Client: The target is a bacterial DUF433 domain-containing protein: MKVRKRTELGQYIVADPDICHGQLTFKGTRIMVKSVLYYVAKDKDWDWIAQEYDGSVKREAIAEAVALANDALLEKMGEQRRAA

The starting nanobody, numbered sequentially like the target, is: QVQLQESGGGLVQPGGSLRLSCAASGSPIINKILGWYRQAPGKQREPVAISFSSGLISYAEPVKGRFTISRDNAQNKVYLQMNSLKPEDTAVYYCWLYRFTLAEASWGQGTQVTVSS

Consultant: All structures and binding outcomes here are computed predictions, not measurements.

Client: The first variant puts S58G and F100Q into the nanobody. S58 hydrogen-bonds to target Q11 and E64, while F100 rests against target L68, D71, A72 and E75. What happens?

Consultant: It is predicted to bind worse, so the starting design remains the incumbent. No reliable bound arrangement emerges. Losing the serine hydroxyl or putting a polar amide on a partly nonpolar patch could each be responsible.

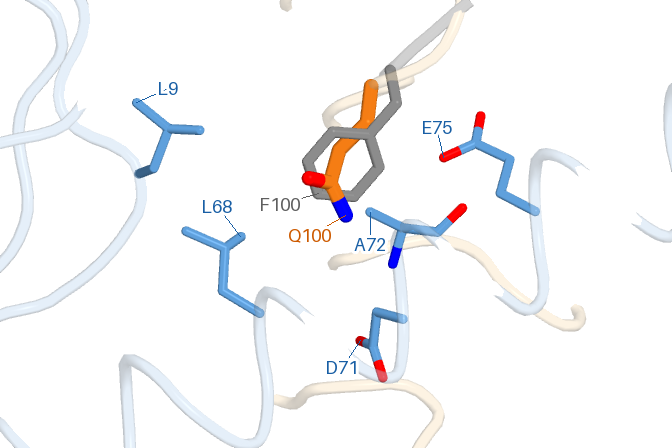
F100Q beside target L9, L68, D71, A72 and E75, with the old side chain gray, the new one orange and target residues blue. In every panel, a dashed line is a polar contact in that particular model; the description keeps to bonds found in a majority of the models.

Client: What about I50L with S53D? I50 touches target G10, and S53 hydrogen-bonds to target D71 through backbone and side chain.

Consultant: The pair is expected to hurt. Its placement is uncertain, but an aspartate beside the target's acidic D71 could be repelled. The leucine's share is unknown.

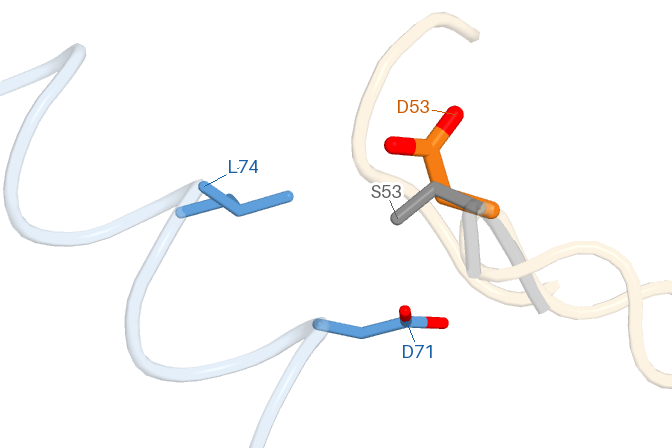
S53D with target D71 and L74.

Client: And N31K with I50F? N31 lies against target L74, and I50 against target G10.

Consultant: Predicted binding is about the same, and the incumbent stays. K31 only grazes the target around L74, while F50 reaches target G10 and Q11. In the binder's framework, Y37 gains a hydrogen bond to the backbone of target E8, and P47 loses target Q11. These shifts may cancel out.

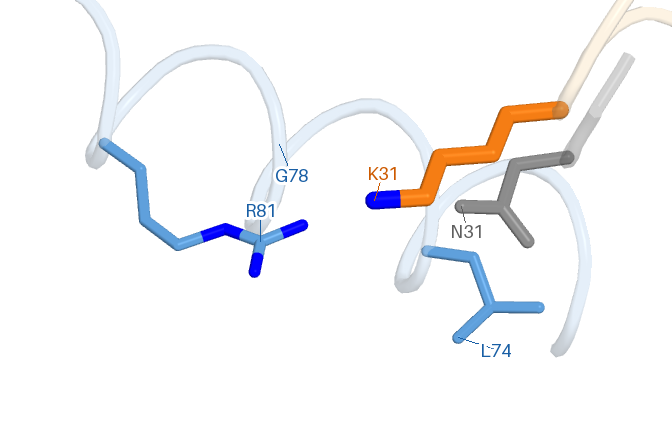
N31K with target L74, G78 and R81.

Client: Next come F52L and S58G. F52, in CDR2, lies across target helix residues E64, A67, L68 and D71, and S58 bonds to target Q11 and E64.

Consultant: This variant is predicted to bind far worse, and it finds no dependable position on the target. Leucine probably covers the helix less well than a broad ring, though glycine may add to the damage.

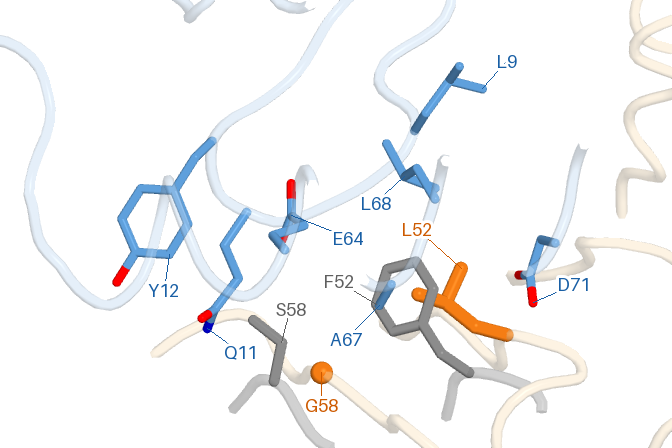
F52L and S58G with target L9, Q11, Y12, E64, A67, L68 and D71.

Client: S53Q and S54N enlarge neighboring CDR2 serines that hydrogen-bond to target D71. How does that fare?

Consultant: It is expected to hurt. Q53 keeps the backbone bond and touches target D71 and L74, but the side-chain bond disappears. N54 trades its backbone bond for contact with target A67, and binder K32 leaves target E75. The added packing seems a poor exchange for those losses.

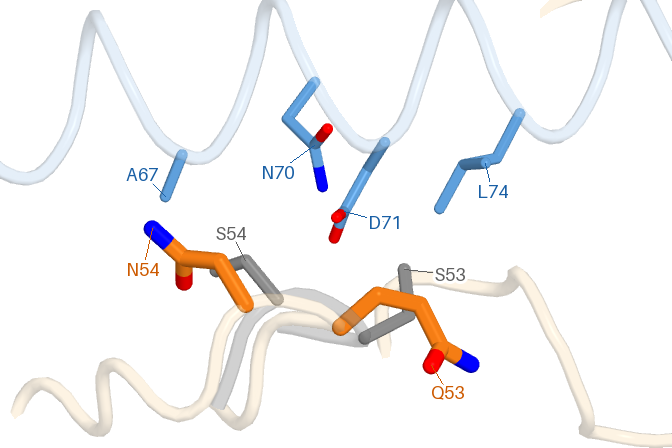
S53Q and S54N with target A67, N70, D71 and L74.

Client: What of I33P and T101S? I33, in CDR1, touches target D71. T101, in CDR3, hydrogen-bonds to target E75 and leans on E75 and E79.

Consultant: The variant is predicted to bind better and becomes the incumbent. P33 contacts target L68 as well as D71, and S101 preserves the hydrogen bonding to target E75. Proline may steady the loop, but the contacts explain little: binder S53 and S58 lose side-chain bonds, and L56 slips off target E64.

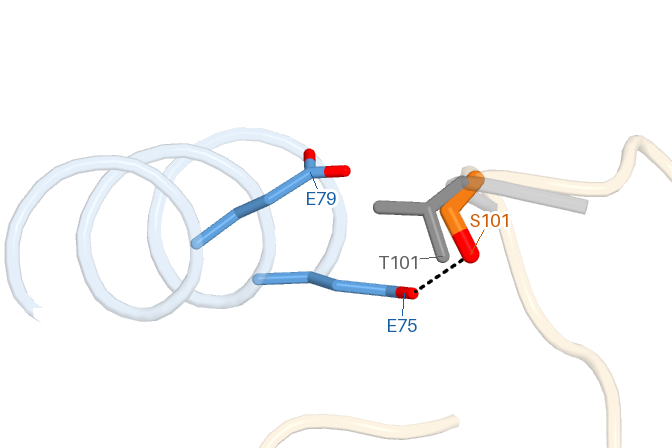
T101S with target E75 and E79.

Client: Now F52L comes with Y98F. F52 covers the target helix from E64 to D71, and Y98, in CDR3, meets target loop residues T7 and L9.

Consultant: Together they are expected to hurt badly, and the complex is too uncertain to read contacts from. Both variants containing F52L show a large drop, which casts suspicion on the leucine.

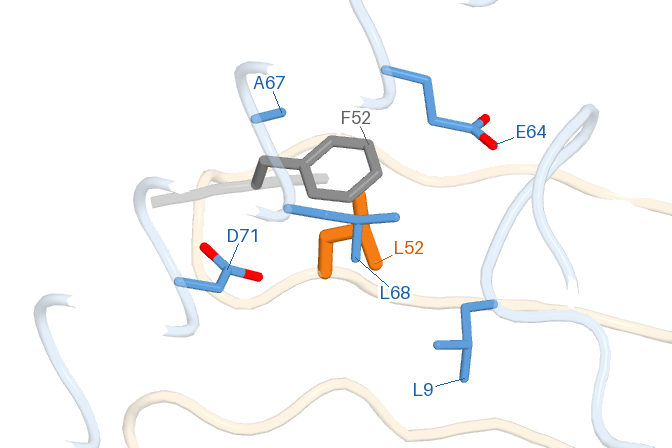
F52L with target L9, E64, A67, L68 and D71.

Client: How about S53N and F100M? S53 has a backbone bond to target D71, and F100 sits on target L68, D71, A72 and E75.

Consultant: This one is predicted to bind much worse, with no trustworthy docking. Flexible methionine may fill the ring's space poorly, and asparagine may disturb CDR2, but their effects cannot be separated here.

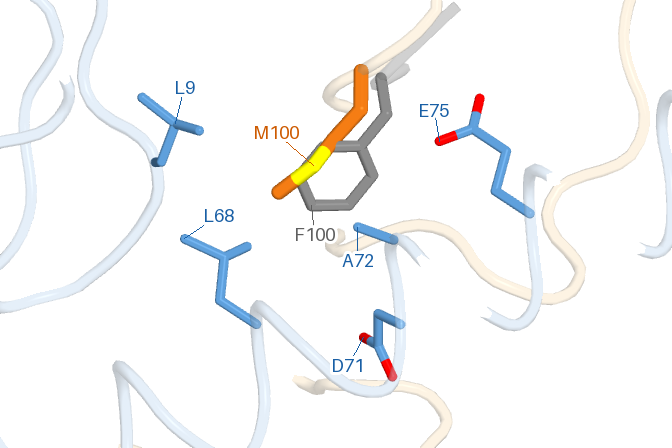
F100M with target L9, L68, D71, A72 and E75.

Client: And K32R with Y98F? K32 touches target E75, and Y98 touches target T7 and L9.

Consultant: These are expected to help, and both carry forward. R32 forms a salt bridge with target E75, although it also nears the target's positive R82. F98 keeps the old contacts and adds target M1, while binder L56 regains target E64. Charge pairing, a less polar ring or both could explain the gain.

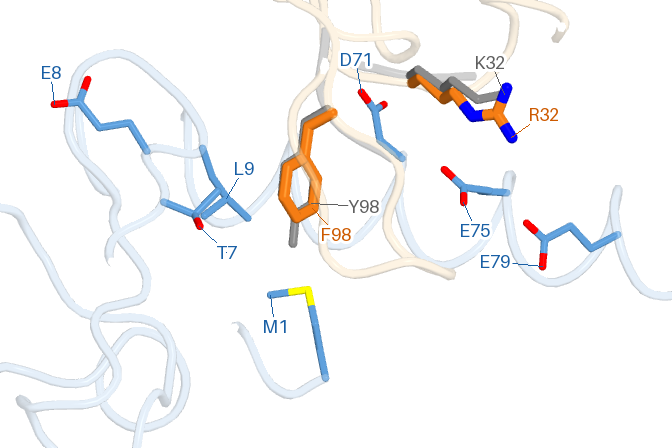
Y98F and K32R with target M1, T7, E8, L9, D71, E75 and E79.

Client: What does F52I do alone, replacing the ring against target E64, A67, L68 and D71?

Consultant: The nanobody is predicted to bind far worse and can no longer be placed with confidence. This time the loss belongs to position 52. Isoleucine is hydrophobic too, so the helix apparently needs phenylalanine's size or flat shape.

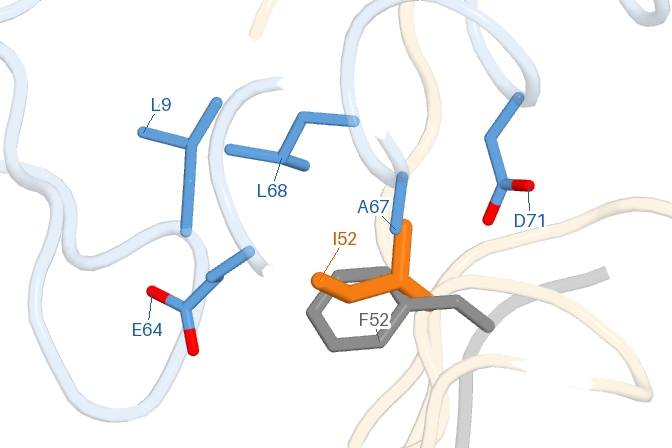
F52I laid onto the earlier design's pose, with target L9, E64, A67, L68 and D71.

Client: Y59W is another single mutation. Y59, in CDR2, only brushes target Q11.

Consultant: It is expected to help greatly and joins the incumbent. W59 itself merely skims target Q11 and Y12, while binder S53 recovers its side-chain bond to target D71. Direct contacts do not explain so large a gain; tryptophan may change how CDR2 sits.

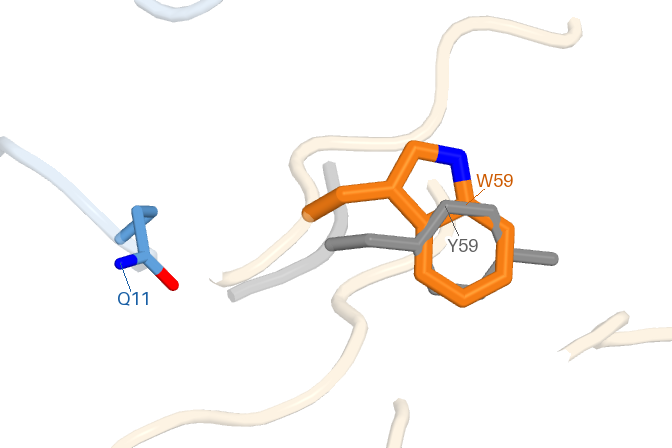
Y59W with target Q11.

Client: Then S53P, where serine's backbone and hydroxyl bond to target D71?

Consultant: That variant is predicted to bind far worse. P53 still touches target D71 but makes no hydrogen bond, and packing is lost between binder F52 and target D71 and between binder S58 and target Q11. Proline has neither a backbone NH nor a hydroxyl to offer the carboxylate, which probably unseats the loop.

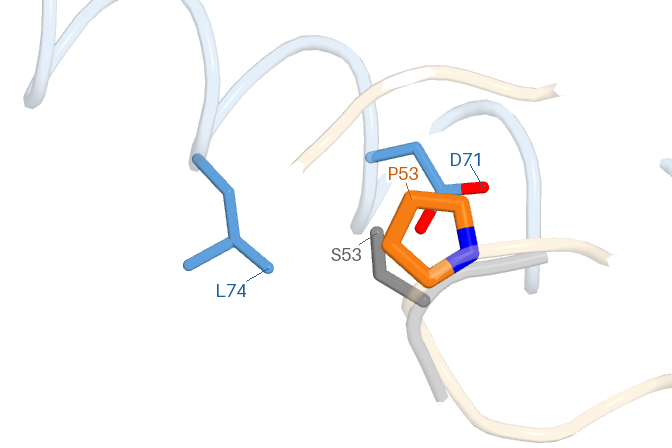
S53P with target D71 and L74.

Client: S53R replaces that same partner of target D71, and it comes with R99E, where arginine has only fleeting contact with target E75.

Consultant: Expected binding is essentially unchanged, so neither is kept. R53 retains the backbone bond, E99 has no lasting contact, and binder N31 picks up target E75. Set beside proline, this suggests that the backbone bond at 53 matters more than the hydroxyl, although R99E clouds the comparison.

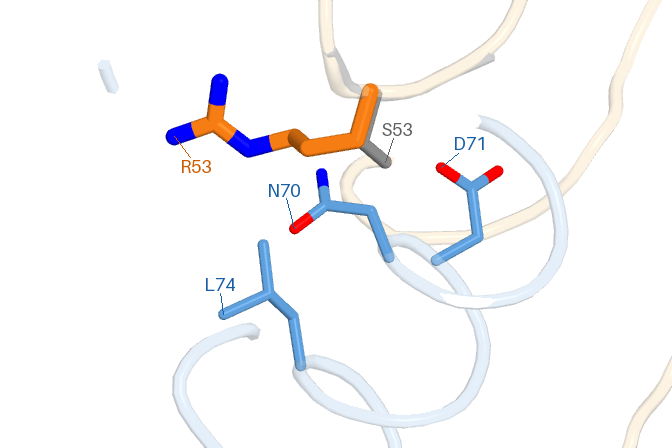
S53R with target N70, D71 and L74.

Client: What about N31K with F100M? N31 touches target L74, and F100 spans target L68, D71, A72 and E75.

Consultant: The combination is expected to hurt. K31 still meets target L74, and M100 keeps the ring's contacts except target D71. Binder E61 also comes near the similarly charged target E60. Since N31K appears earlier in a neutral variant, methionine is the likelier cause.

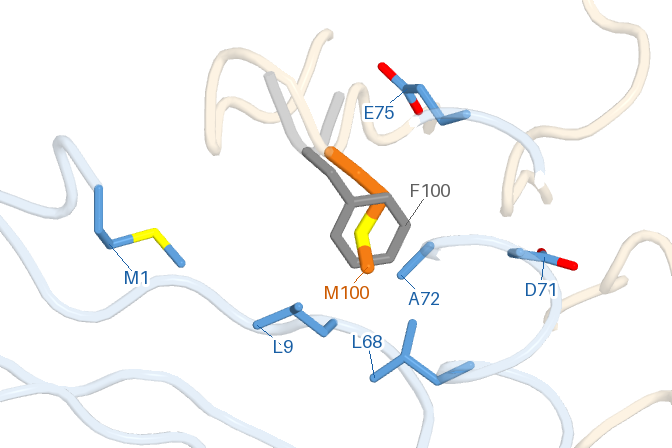
F100M with target M1, L9, L68, D71, A72 and E75.

Client: W59Y and F98Y restore the original tyrosines. W59 skims target Q11 and Y12, and F98 contacts target M1, T7 and L9.

Consultant: With both restored, the design is predicted to bind far worse. Y59 brushes only target Q11, and Y98 loses target M1. Binder S53 and S58 lose their side-chain bonds to target D71 and E64, and a new salt bridge from binder R32 to target E79 does not compensate. This fits the idea that W59 supports CDR2.

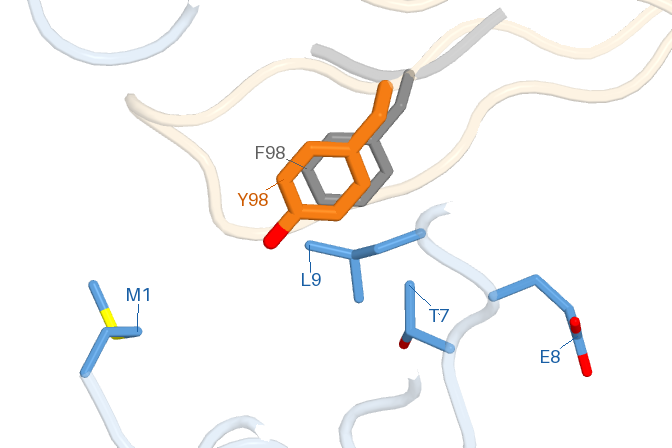
F98Y with target M1, T7, E8 and L9.

Client: And if F98Y comes with P33I instead? P33 rests on target D71, and F98 on target M1, T7 and L9.

Consultant: That is expected to hurt, though less severely. I33 keeps target D71, Y98 again loses target M1, and binder S58 gains a backbone bond to target Q11. The results point toward phenylalanine at 98, but that position never changes alone.

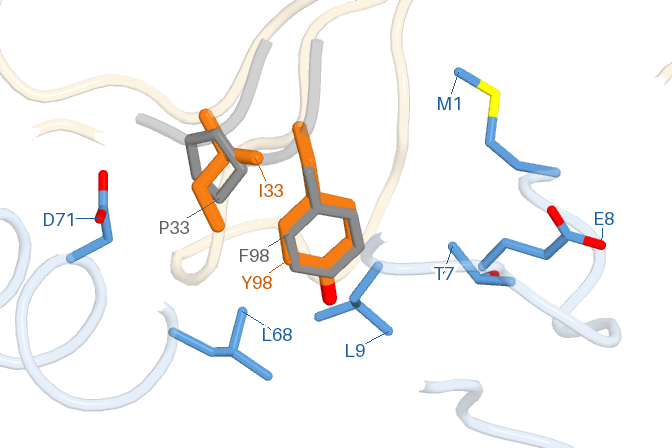
F98Y and P33I with target M1, T7, E8, L9, L68 and D71.

Client: N31G and R32S shrink adjacent CDR1 residues. N31 touches target L74, and R32 makes a salt bridge with target E75.

Consultant: This variant is predicted to bind better and takes over as incumbent. G31 and S32 hardly meet the target, but binder I30 now lies against target L74, and binder R99 forms the salt bridge with target E75. The smaller residues may give those side chains room to take over.

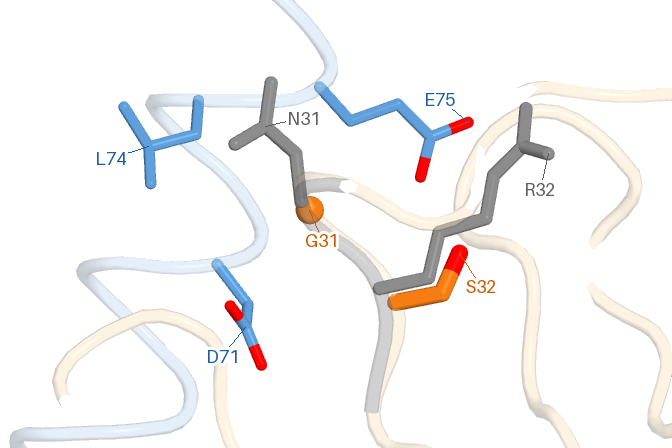
N31G and R32S with target D71, L74 and E75.

Client: How do F52G and S101V fare? F52 contacts target E64, A67, L68 and D71, and S101 hydrogen-bonds to target E75.

Consultant: They are expected to hurt severely, leaving no credible binding pose. Glycine removes the ring and valine removes a hydroxyl. The other replacements at 52 suggest that losing the ring could be enough.

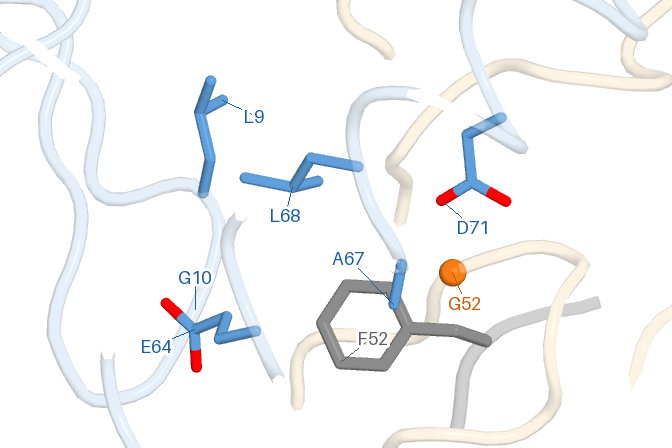
F52G with target L9, G10, E64, A67, L68 and D71.

Client: Which design comes out best overall?

Consultant: The one carrying N31G, K32S, I33P, Y59W, Y98F and T101S. It is predicted to bind far better than the start, with a confidently modelled interface: QVQLQESGGGLVQPGGSLRLSCAASGSPIIGSPLGWYRQAPGKQREPVAISFSSGLISWAEPVKGRFTISRDNAQNKVYLQMNSLKPEDTAVYYCWLFRFSLAEASWGQGTQVTVSS

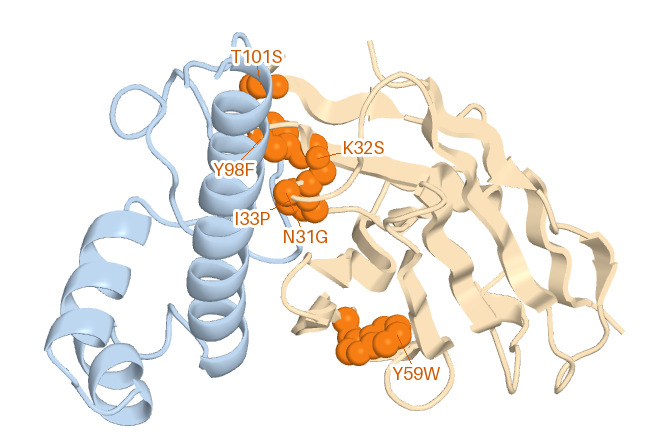
The whole final complex, with the target pale blue, the binder pale orange and side chains that differ from the start as orange spheres.

Client: So what does this target want from a binder?

Consultant: The predictions favor phenylalanines at binder positions 52 and 100, covering the target helix from E64 to E75, with I30, P33 and L56 packing alongside. The target's N-terminal stretch suits nonpolar partners: binder F98 meets M1, T7 and L9, helped by binder W96 and A103.

The target's acidic residues take hydrogen-bond donors and positive charges. Binder S53 bonds to target D71, S58 to target E64, Y37 to target E8 and S101 to target E75, while binder R99 and K64 form salt bridges with target E75 and E60, respectively. At the edges, the predictions favor tryptophan at 59 and small residues together at 31 and 32, although these scarcely touch the target.

They argue against giving up the ring at 52, even for another hydrophobic side chain, and against proline at 53. Less certainly, because those mutations come in pairs, they also disfavor methionine or glutamine at 100, aspartate at 53, glycine at 58 and a return to tyrosine at 98.